Q: One valine on a helix of dihydroneopterin aldolase, a folate biosynthesis enzyme, is ringed by nonpolar side chains from a 65-residue minibinder. How is the interface arranged around it?

Target: MDIVYIEGLTGETVVGIDKSELHDPQTVRMSLAIGVATLRACATDRIEDTINYAAVREAIHVLLASHGVQLLEALAERIAQMVIADFGAQWVRVVLAKPAKFDDVDAVGVVIERRRRGANRDLGWIGRGYVVG

Starting binder: SIAEAIREILRFVKAMRKGEFKSEEEFNRRFEPVEEKAKKNGVSVRFVKNIHKDLLRQFRERMAQ

A: That valine is the target's V62, which meets I9 and L10 from binder helix 1 and F47 and I51 from helix 3. Nearby target alanines offer a shallow nonpolar surface, bordered by the charged E58, R78 and D86. All structures and outcomes here are computed predictions, not laboratory measurements. Each design makes replacements in the template, the best binder so far, which is initially the starting sequence.

Q: What does S to N at position 44 do?

A: It scores far below the template. S44, in a binder loop, rests against the target's D86 and hydrogen bonds to it. Asparagine can also donate a hydrogen bond, but its longer reach may not suit the spacing, and no reliable binding arrangement emerges.

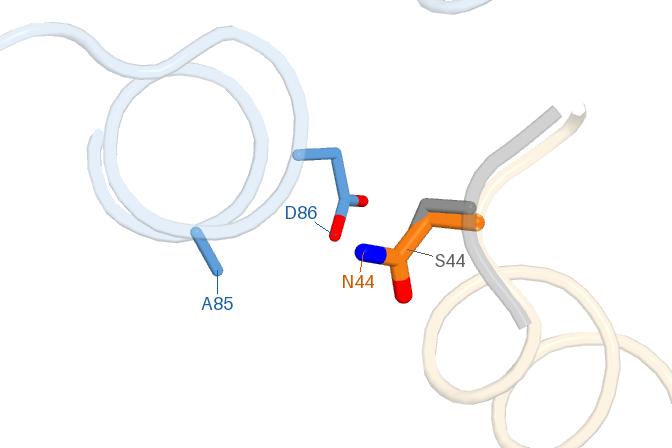
S to N at position 44 near target A85 and D86, with the old side chain gray, the new one orange and target residues blue. Each close-up shows one of several predicted models, with close polar atoms joined by dashes; a bond that most other predictions lack is treated as absent in the text.

Q: And L to E at position 55?

A: This is predicted to be very harmful. L55 in binder helix 3 lies against target S66. Glutamate may be costly to shield from water there, though the binder's placement becomes too uncertain to tell.

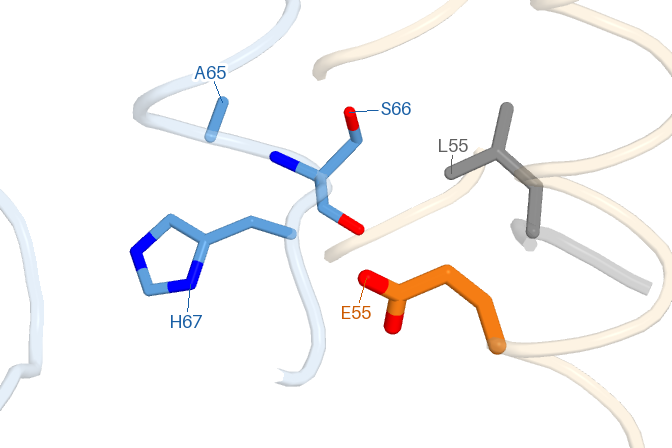
L to E at position 55, overlaid on the template's pose, near target A65, S66 and H67.

Q: What about combining I to L at position 6, V to S at 13, S to D at 44 and F to I at 47?

A: The design falls far below the template. Originally, binder I6 and F47 share target A59, V13 covers target A65 and S66, and S44 bonds to target D86. Aspartate could repel D86 and the smaller side chains could leave gaps, but there is no dependable complex, and no single replacement can be blamed.

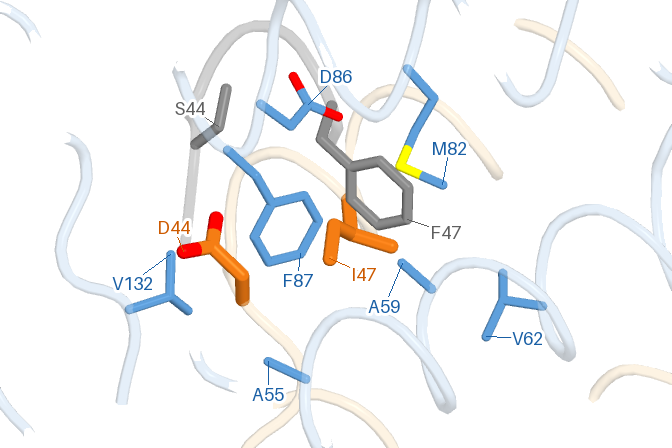
F to I at position 47 and S to D at position 44, with target A59, V62, M82 and D86.

Q: How does F to K at position 47 fare?

A: It scores far lower. The binder's F47 reaches from helix 3 to target A59, V62, M82 and D86. Lysine might pair with D86, yet the binder finds no clear placement, suggesting that this mostly nonpolar patch prefers a broad ring to a charge.

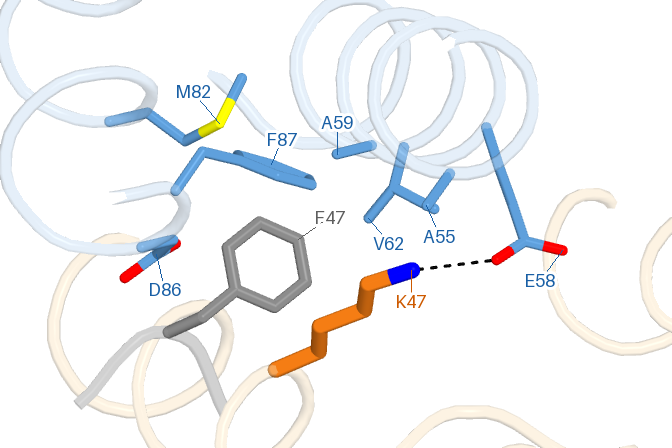
F to K at position 47 among target A59, V62, M82 and D86.

Q: What happens with I to F at position 51?

A: The prediction is strongly harmful. Binder I51 sits a turn beyond F47, against target V62. Phenylalanine keeps the nonpolar character but may be too bulky, although no trustworthy structure is available to confirm crowding.

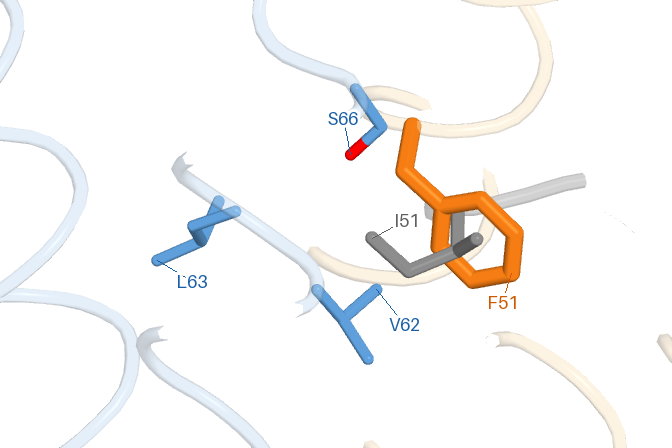
I to F at position 51 beside target V62, L63 and S66.

Q: And R to Y at position 46?

A: It lands far below the template. R46 in binder helix 3 leans on target A85, whereas tyrosine finds no lasting partner. The binder shifts: its I6 gains target F87, its F47 gains L63, and its S44 backbone bonds to D86. Meanwhile, its A3 leaves target A54 and A55, and I6 also leaves A55. The gains apparently do not repay the losses.

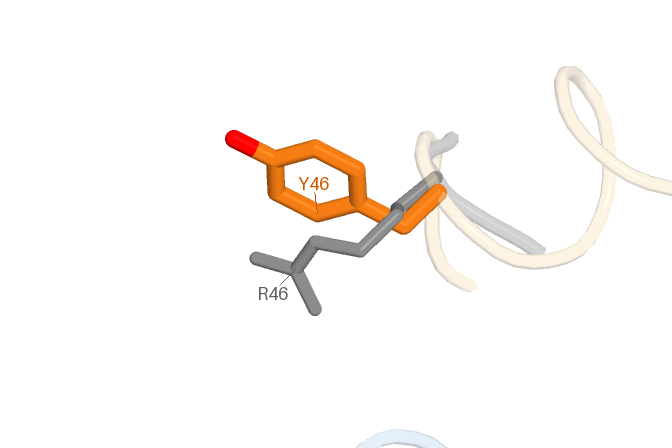
R to Y at position 46, with the old binder overlaid on the new pose.

Q: What comes of L to E at position 10, R to E at 17, I to V at 51 and R to Y at 57?

A: Together they are predicted to be very harmful. In the template, binder L10 and I51 flank target V62, R17 bonds to the backbone of target A65, and binder R57 only grazes target G68. The new design has no settled placement. A charge beside V62 is a plausible cause, but it is not isolated.

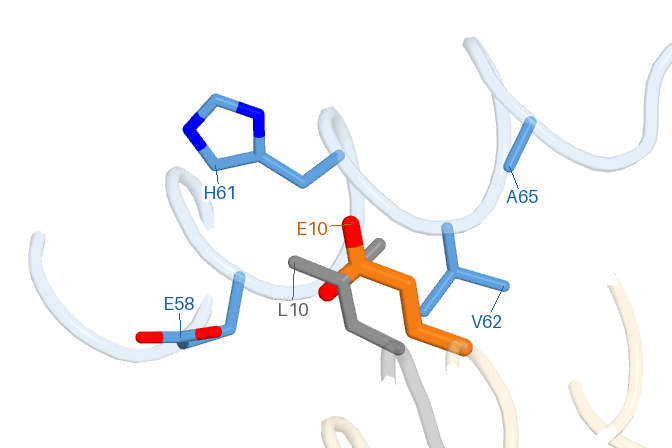
L to E at position 10 near target E58, H61, V62 and A65.

Q: How about A to V at position 3, I to M at 6, F to R at 47 and Q to S at 58?

A: That combination scores far below the template. Binder A3 and I6 normally fit against target A55, F47 fills the patch by target M82, and Q58 bonds to the backbone of target S66. Arginine may share lysine's difficulty at 47, but with several replacements and no credible complex, the cause stays open.

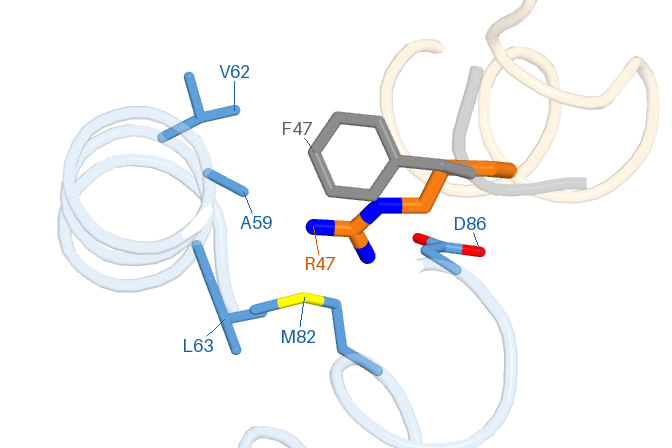
F to R at position 47 among target A59, V62, L63, M82 and D86.

Q: What does L to W at position 10 do?

A: It scores much lower. L10 in binder helix 1 touches target H61 and V62, while tryptophan keeps H61 and trades V62 for A65. Binder A3 loses target A54 and A55, and I6 loses A55, so the large ring may lever the start of the helix away.

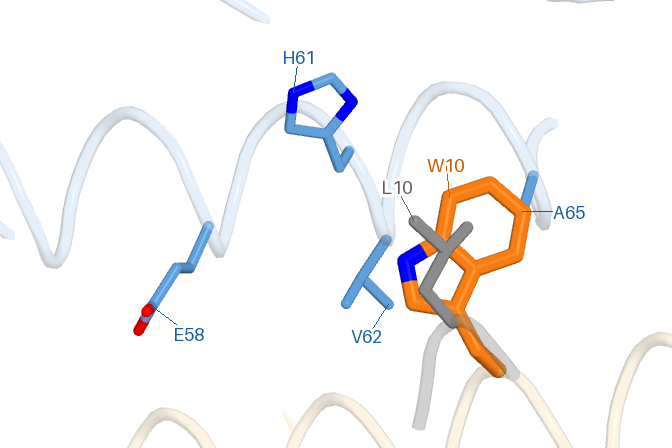
L to W at position 10 with target E58, H61, V62 and A65.

Q: And S to Y at position 44?

A: This is predicted to be severely harmful. Tyrosine retains a hydroxyl but holds it much farther out than the serine that bonds to target D86. As with asparagine, the binder cannot be placed reliably, which suggests that small size matters here.

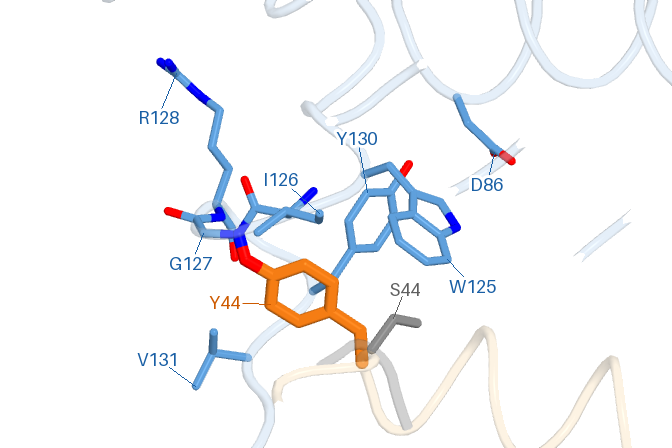
S to Y at position 44 with target D86, W125, I126 and Y130.

Q: What about R to M at position 7?

A: The design ends up far below the template. R7 in binder helix 1 lies along target E58 and forms a salt bridge with it, despite the target's positive R57 nearby. Methionine holds no stable contact and the binder shifts. Losing E58 seems to outweigh any relief from repulsion.

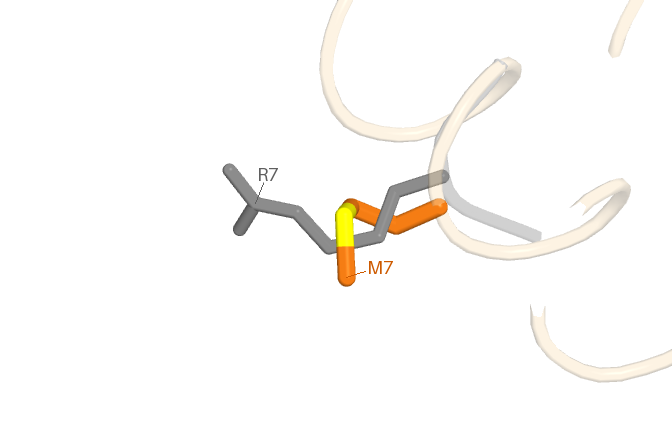
R to M at position 7, with the old binder superimposed on the new pose.

Q: How does I to G at position 6 turn out?

A: It is very harmful in the prediction. Binder I6 spans target A55, E58 and A59. Glycine removes that side chain and tends to loosen helices, either of which could explain why no convincing complex appears.

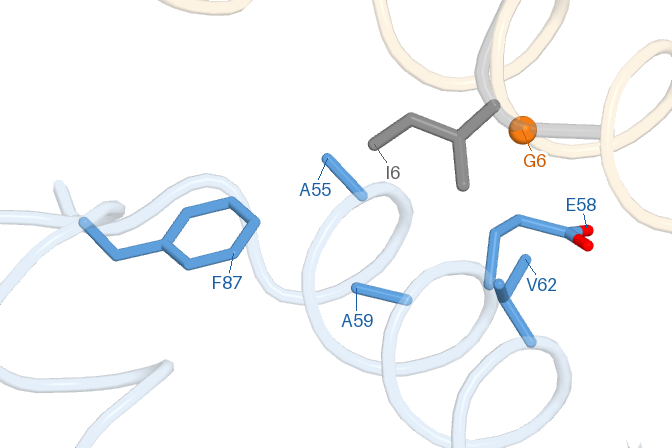
I to G at position 6, overlaid on the template's pose, near target A55, E58 and A59.

Q: What of F to Y at position 12, V to I at 13, K to R at 18 and D to N at 54?

A: They score far below the template. Binder positions 12 and 18 have no persistent target contact before or after. Position 13 keeps target A65 and exchanges S66 for V62. Position 54 gives up a salt bridge with target R78 for hydrogen bonds to the backbone of S66 and H67. Binder A3 also loses target A54 and A55, and I6 loses A55. These losses may matter, but the replacements' effects cannot be separated.

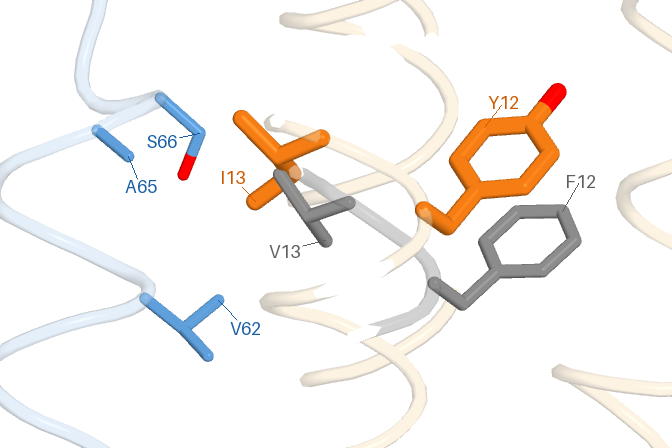
V to I at position 13 and F to Y at position 12, with target V62, A65 and S66.

Q: And I to M at position 2?

A: It scores above the template, so this design becomes the new template. Both side chains, at the start of binder helix 1, rest on target A55. Flexible, unbranched methionine may settle there more easily, but the contacts alone do not explain the gain.

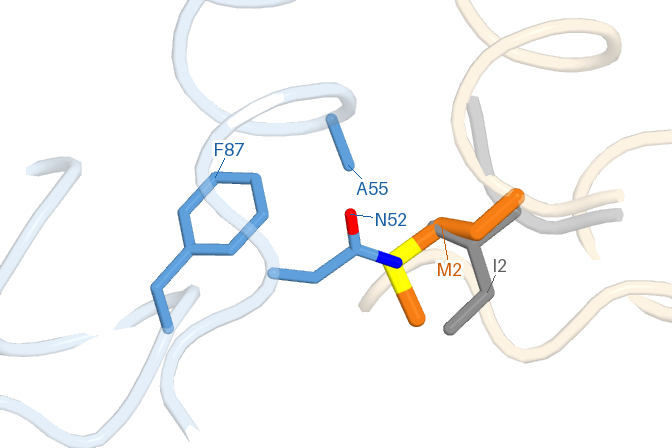
I to M at position 2 near target N52, A55 and F87.

Q: With M2 in place, what does R to L at position 46 do?

A: It is predicted to be very harmful. In this template, binder R46 touches target A85 and also forms a salt bridge with D86. Leucine maintains neither. Since tyrosine also fares poorly, length and positive charge both seem useful here.

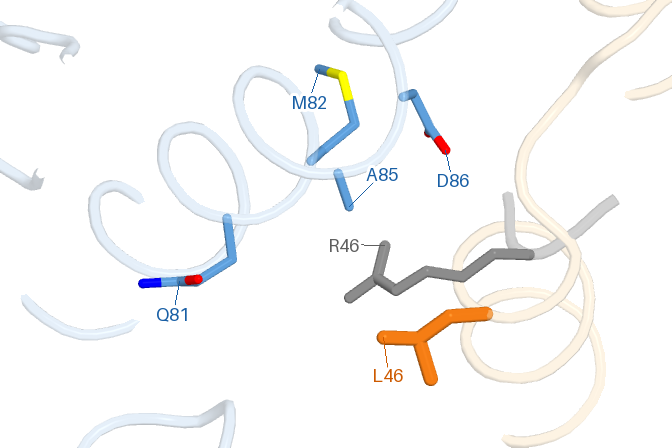
R to L at position 46 beside target Q81, M82, A85 and D86.

Q: What about R to K at position 17, P to E at 33, Q to M at 58 and E to R at 61?

A: The set is predicted to be helpful, and all of it is carried forward. Binder K17 hydrogen bonds to the backbone of target A65, a residue that R17 only brushes in the M2 template. Binder M58 lies against target S66, replacing glutamine's hydrogen bond to that backbone. Binder positions 33 and 61 make no sustained target contact either way, though removing proline could steady helix 2. No one replacement can take the credit.

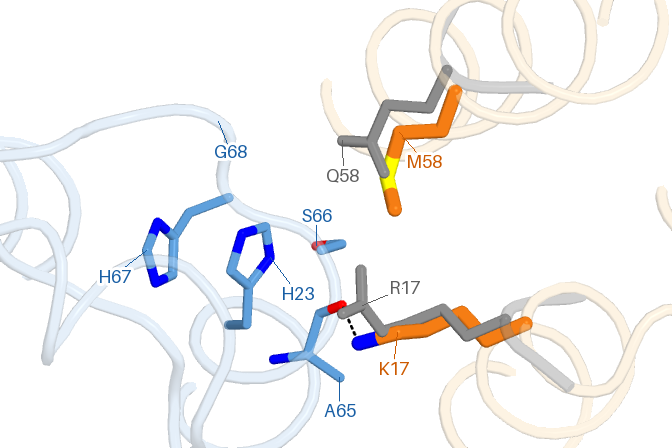
Q to M at position 58 and R to K at position 17, near target A65, S66 and H67.

Q: Which design is best overall?

A: The one carrying M2, K17, E33, M58 and R61. It scores far above the start, and its interface is predicted with confidence.

Its sequence: SMAEAIREILRFVKAMKKGEFKSEEEFNRRFEEVEEKAKKNGVSVRFVKNIHKDLLRMFRRRMAQ

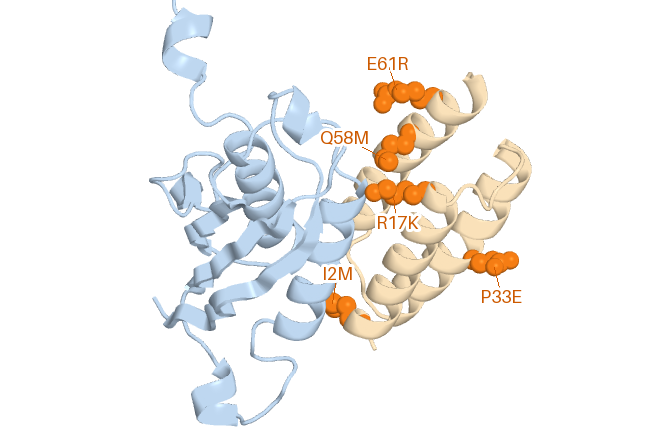
The whole final complex, with the target pale blue, the binder pale orange and side chains that differ from the start as orange spheres.

Q: So what does this target want from a binder?

A: The predictions favor a closely fitted nonpolar core. Binder I9, L10, F47 and I51 surround target V62, with F47 extending to M82. Binder M2, A3 and I6 cover the area around target A55, and V13 meets A65. Methionine at 2 is the only replacement shown to help on its own.

At the rim, they favor matched polar partners: a small serine at 44 and an arginine at 46 for target D86, and an arginine at 7 against target E58, although that pair has no salt bridge in the final model. The best design also pairs binder D54 with target R78, K17 with the backbone of target A65, and M58 with target S66, but none of these positions is tested alone.

They disfavor charge at binder positions 47 and 55, larger rings at 10 and 51, glycine at 6, bulkier residues at 44, and uncharged substitutes for the arginines at 7 and 46. Several low-scoring designs gain contacts elsewhere while binder A3 and I6 let go of target A55, so the predictions also favor keeping that end of helix 1 seated.